User: What surface of the target does this minibinder cover? The target is a ubiquitin-like domain-containing protein from Cyprinodon variegatus.

Target sequence: MIYQIVVLGAKGGDLTIDLCTYQEEMERLTVMNLKQKIAESLTEKAGGECLVRDMRLIFGNKTLEEKKRLLDYGIQHLSRIHMVIPLDGGLLL

Starting binder: SNRHRRAFNYLFEILEERKKIFQKIKAEKDRKKALKDVKDNLQVLEDLRDAARAHYKTASPEDKKIGRELLRQLRKLIREARRLRRRLQ

Modelled complex:
């Protein structure tokens, strides 16, 4: 049972991120944890630097706050999250 | 390069979704819910504006035409959202 989310806005299409395997872990994950996992995935695939501080994540009506948990926003398995980065390139890659 | 053009097009897609959300907020009968939702939507719009500005700085002259229109629409919707927030407070 692998909890995943789908990140929109990456070059080359949607990016599926593996979060964890247990519901207890999922309930503890923060938005900062998610940003770090996204940045790691982008760095591995692109070979470039991705800065967590510049990454903005949007789910539903809200920009996600780093200290909040994913659960606080109702993010579930395969939720679709928009990634917006105001750096040159914007969509990294 | 087409990197900035792709970014502008992506931001336009999100903006179109934000416009639909804003119309739903305007129709919301629960004033407290409408106030909360307009504040949330405004933060998203400001994040889109920040990204559009960053891409605009280094875009080609041709792509800047697209970026200017995106920024014009973002600024307009932000102003409308700020007015609605004020009326609901």
């Amino acid at each position: 049972m692998i909890y995943q989310i789908v990140v929109l806005g990456a070059k080359g299409g949607d990016l599926t991120i593996d979060l964890c395997t247990y519901q207890e872990e999922m309930e503890r994950l923060t938005v900062m944890n998610l940003k770090q996992k996204i940045a790691e995935s982008l760095t591995e695939k692109a070979g470039g630097e991705c800065l967590v501080r510049d990454m903005r994540l949007i789910f539903g009506n809200k920009t996600l706050e780093e200290k909040k948990r994913l659960l606080d926003y109702g993010i579930q398995h395969l939720s679709r999250i928009h990634m917006v980065i105001p750096l040159d390139g914007g969509l990294l890659l | 390069s087409n990197r900035h053009r792709r970014a502008f097009n992506y931001l336009f897609e999100i903006l179109e979704e934000r416009k639909k959300i804003f119309q739903k907020i305007k129709a919301e009968k629960d004033r407290k819910k409408a106030l909360k939702d307009v504040k949330d939507n405004l933060q998203v719009l400001e994040d889109l504006r920040d990204a559009a500005r960053a891409h605009y700085k280094t875009a080609s002259p041709e792509d800047k035409k697209i970026g200017r229109e995106l920024l014009r629409q973002l600024r307009k919707l932000i102003r409308e959202a700020r007015r609605l927030r004020r009326r609901l407070q």

Reply: It covers a patch of strands and loops. The target's strands contribute Leu8, Arg56, Ile58 and His82 to Val84, while its loops include Gly60 to Thr63 and Pro86 to Gly89. Two binder helices lie against this patch. All structures and outcomes here are computed, with binding changes judged by a structure predictor's rating of the interface rather than by experiment.

User: Each trial makes a swap in the best binder so far, the baseline. What does Ala51 to His do?

Reply: Predicted binding is weaker. The binder's Ala51, in helix 2, rests against the target's Pro86. With histidine the complex cannot be placed reliably, perhaps because the ring needs more room than a methyl group.

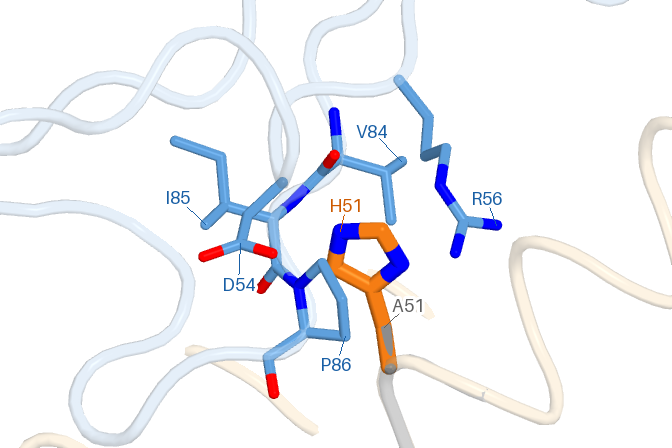
Ala51 to His overlaid on the earlier pose near target Arg56, Val84 and Pro86, with the old side chain gray, the new one orange and target residues blue. Throughout, dashed lines are the polar contacts of just the one model drawn; the discussion ignores those that don't recur across predictions.

User: And Gln43 to Glu?

Reply: The predicted effect is negative. Gln43, in helix 2, only grazes the target's Thr63, and glutamate leaves the binding arrangement uncertain. The added charge may be unwelcome, but so faint a contact explains little.

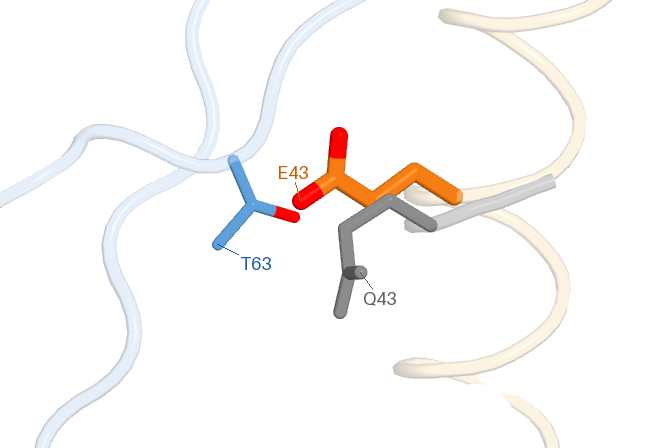
Gln43 to Glu beside target Thr63.

User: What about Ala54 to Tyr?

Reply: This variant is inferior by the score. Ala54, in helix 2, also lies against the target's Pro86, and tyrosine yields no trustworthy placement. A large aromatic ring plausibly crowds that loop.

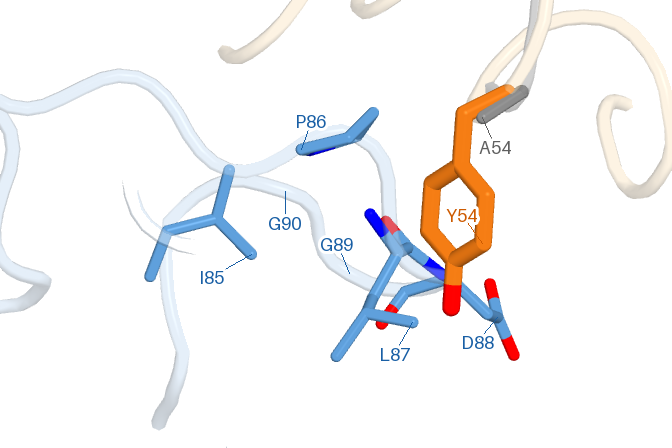
Ala54 to Tyr overlaid on the earlier pose, alongside target Ile85 through Gly90.

User: How does Arg18 to Gln fare?

Reply: It is predicted to bind far more tightly and becomes the baseline. Both side chains hydrogen-bond from helix 1 to the backbone of the target's Gly60. The gains come in helix 2: Asp37's backbone bonds to target Asn61, Asp40 forms a salt bridge with target Lys62, and Val44 now meets Asn61. A shorter, uncharged hydrogen-bond donor may let this loop settle against both helices.

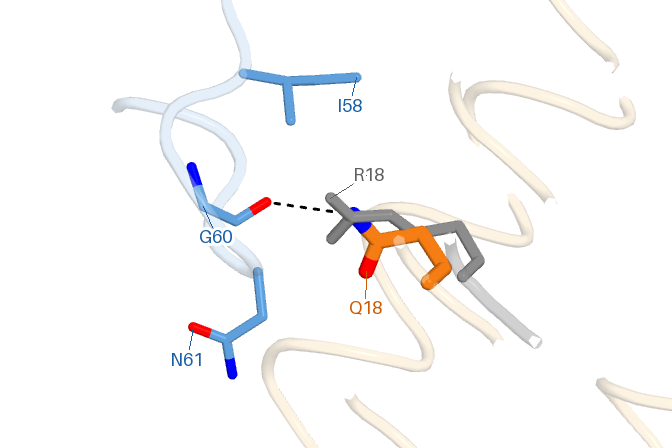
Arg18 to Gln near target Ile58, Gly60 and Asn61.

User: What happens with Lys20 to Gln?

Reply: Predicted binding is essentially unchanged. Neither residue makes a lasting contact with the target from this spot in helix 1, so the baseline keeps lysine.

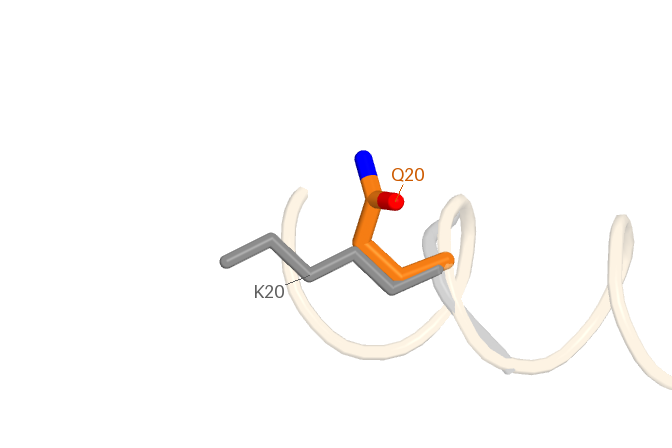
Lys20 to Gln, with no target residue close enough to draw.

User: And Gln43 to Glu, now with Gln18 in place?

Reply: The binder is predicted to bind more weakly. Glutamate presses against the target's Thr63, which glutamine merely brushes, while the binder's Ala54 loses touch with target Leu87. Closer contact at one spot need not help the whole interface.

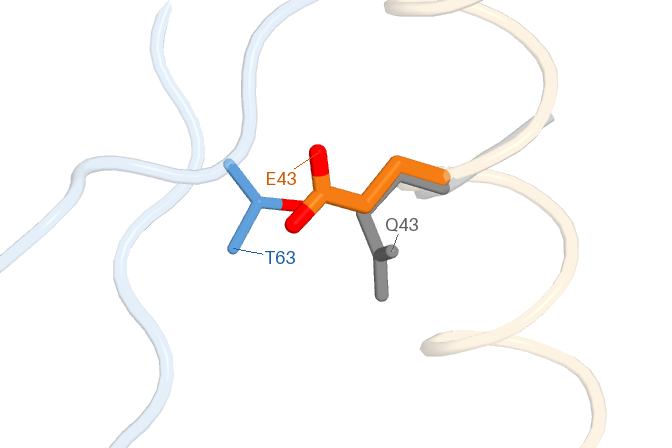
Gln43 to Glu next to target Thr63.

User: What does Val44 to Ile give?

Reply: Weaker predicted binding. Either residue nestles from helix 2 against the target's Ile58, Asn61 and Lys62. With isoleucine, however, the binder loses Gln18's hydrogen bond to Gly60, Asp37's backbone bond to Asn61 and Asp40's packing against Asn61. The extra carbon may nudge the loop away.

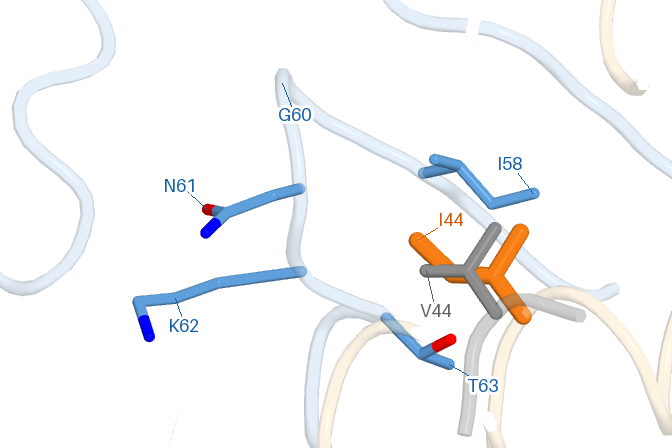
Val44 to Ile amid target Ile58, Asn61 and Lys62.

User: How about Ile14 to Leu?

Reply: The swap is inferior by the score. Both isomers lean from helix 1 on the target's His82, so the contacts do not explain the difference. Isoleucine's branching near the backbone may simply fit better.

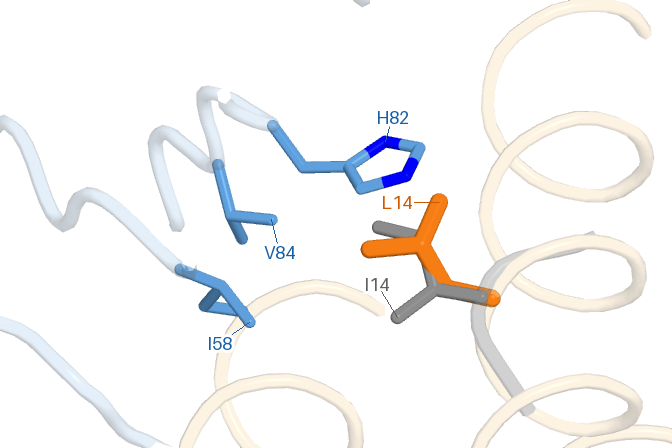
Ile14 to Leu near target Ile58, His82 and Val84.

User: And Tyr10 to Phe?

Reply: The predicted effect is neutral, and tyrosine stays. In helix 1, Tyr10 hydrogen-bonds to the target's His82 and to the backbone of Leu8 and Met83. Phenylalanine gives these bonds up but still lies against Leu8, Gly9 and His82. The binder's Glu17 also loses its bond to His82, and Asp37 its bond to Asn61. The tolerance suggests that the ring matters more than its hydroxyl.

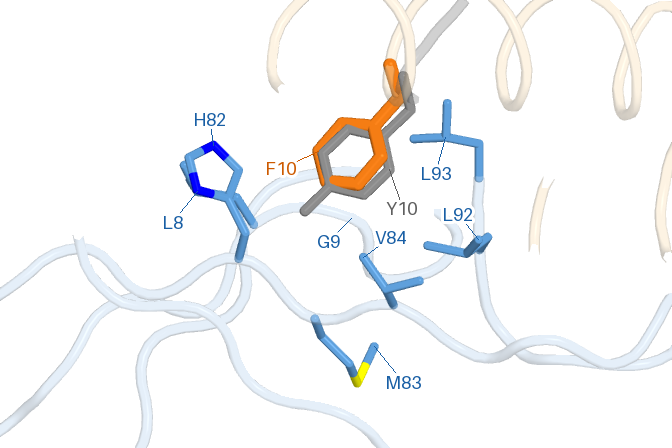
Tyr10 to Phe among target Leu8, Gly9, His82 and Met83.

User: What comes of Asp50 to Gly?

Reply: The two are about level by the score, so aspartate remains. Asp50, in helix 2, pairs with the target's Arg56 in the starting design, but in this baseline it only skims Pro86, as does glycine. Binder Tyr10 loses its bond to the target's Met83 backbone, at no evident cost.

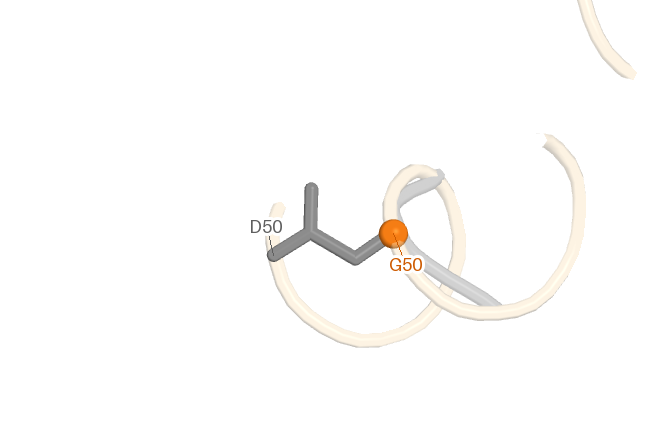
Asp50 to Gly, with no target residue near enough to show.

User: What about Lys39 to Glu?

Reply: Predicted binding hardly moves, and the swap is not kept. Neither side chain engages the target consistently from this part of helix 2, which probably explains why reversing the charge is tolerated.

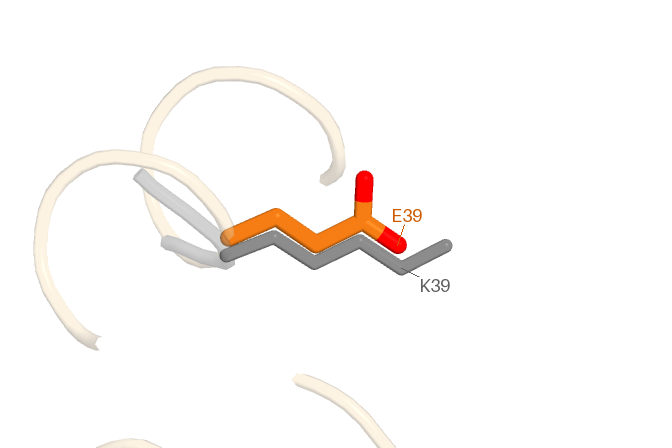
Lys39 to Glu, with no target residue in drawing range.

User: How does Gln18 to Tyr do?

Reply: The predicted effect is strongly negative. Glutamine bonds to the target's Gly60 backbone, whereas tyrosine leaves no dependable model of the complex. Since glutamine also outperforms arginine, this spot seems to suit a polar side chain of modest size.

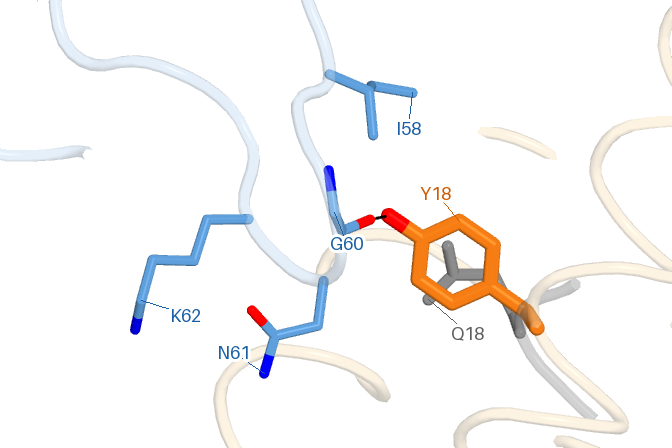
Gln18 to Tyr facing target Ile58, Gly60, Asn61 and Lys62.

User: And Asn41 to Leu?

Reply: Predicted binding is stronger, and the swap joins Gln18 in the baseline. Asn41, in helix 2, scarcely reaches the target's Asn61. Leucine packs against it, and their backbones form a hydrogen bond, while the binder's Ile21 gains contact with target Gly60. Any such backbone bond depends on positioning, so the nonpolar side chain probably helps by seating the loop.

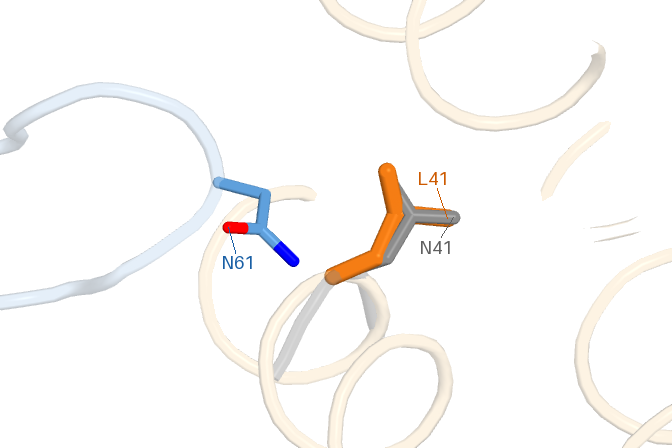
Asn41 to Leu beside target Asn61.

User: What does Val44 to Leu do?

Reply: It is predicted to bind much more weakly. Leucine keeps valine's target partners, Ile58, Asn61 and Lys62, but the binder's Leu41 loses its backbone bond to Asn61 and Asp40 its packing there. Farther off, binder Arg3 parts from target Gly89. As with isoleucine, added bulk may shift the fit.

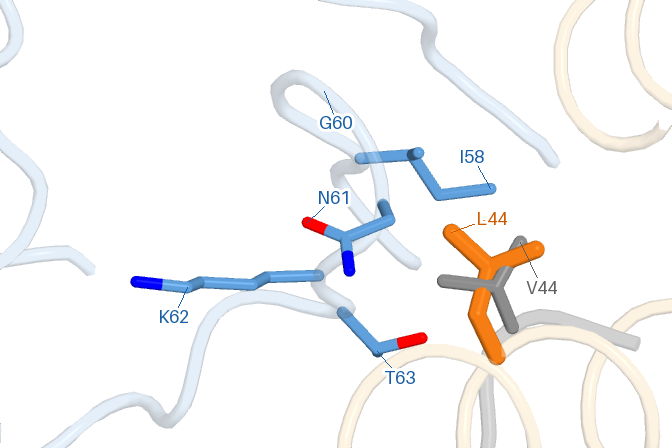
Val44 to Leu against target Ile58, Asn61 and Lys62.

User: How about His55 to Ala?

Reply: This design is superior by the score and becomes the baseline. His55, in helix 2, has only glancing contact with the target's Ile85, Leu87 and Gly89, and alanine just brushes Gly90. The binder's Thr58 gains a hydrogen bond to the Gly89 backbone, suggesting that removing the ring lets the target's tail approach.

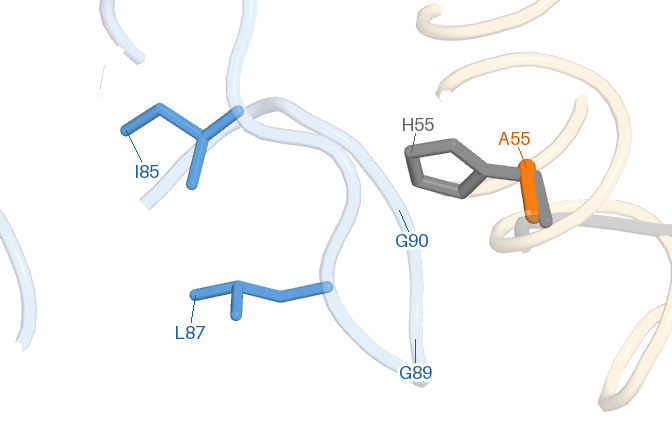
His55 to Ala near target Ile85, Leu87, Gly89 and Gly90.

User: And Val44 to Ile on this baseline?

Reply: Predicted binding is far weaker. Isoleucine again touches the target's Ile58, Asn61 and Lys62, yet the binder loses Leu11's packing on Val84, Ile21's on Gly60 and Asp37's backbone bond to Asn61. Both larger residues tried here disturb contacts elsewhere, which points to a tight space.

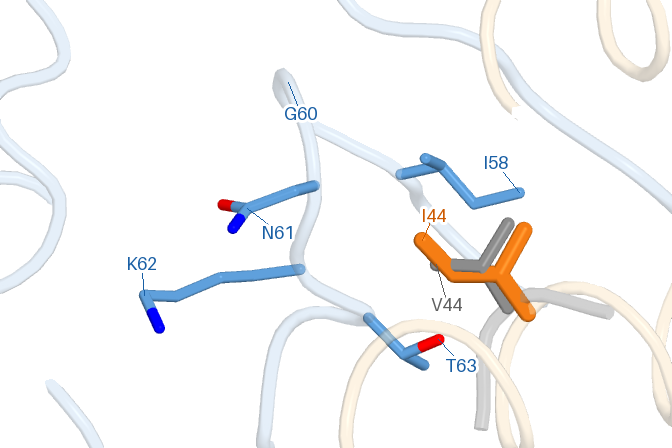
Val44 to Ile by target Ile58, Gly60, Asn61 and Lys62.

User: Which design is best overall?

Reply: The one carrying Arg18 to Gln, Asn41 to Leu and His55 to Ala. Its interface is modelled with confidence, and it is predicted to bind far more tightly than the start.

Final binder: SNRHRRAFNYLFEILEEQKKIFQKIKAEKDRKKALKDVKDLLQVLEDLRDAARAAYKTASPEDKKIGRELLRQLRKLIREARRLRRRLQ

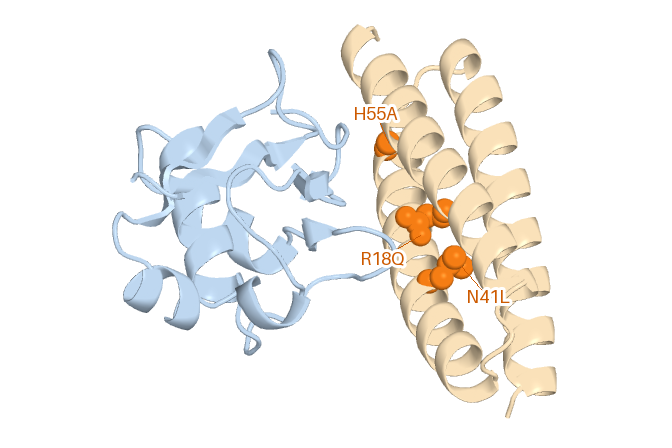
The whole final complex, with the target pale blue, the binder pale orange and the changed side chains as orange spheres.

User: So what does this target want from a binder?

Reply: Around the target's Gly60 to Lys62 loop, the predictions favor a close fit: glutamine at binder position 18, leucine at 41 and valine at 44. Against the strands, they favor an aromatic ring at 10 and isoleucine at 14, by target His82. Near target Pro86 and the tail beyond, they favor small side chains, with alanine at 51, 54 and 55.

The final model also has binder Leu11 on target Val84, Asp47 and Asp50 paired with Arg56, and Thr58 bonded to Gly89. Of these, only Asp50 is tested, and it appears dispensable. Binder positions 20 and 39 tolerate the swaps tried. The predictions argue against arginine or tyrosine at 18, glutamate at 43, leucine at 14, extra bulk at 44, and rings at 51, 54 or 55.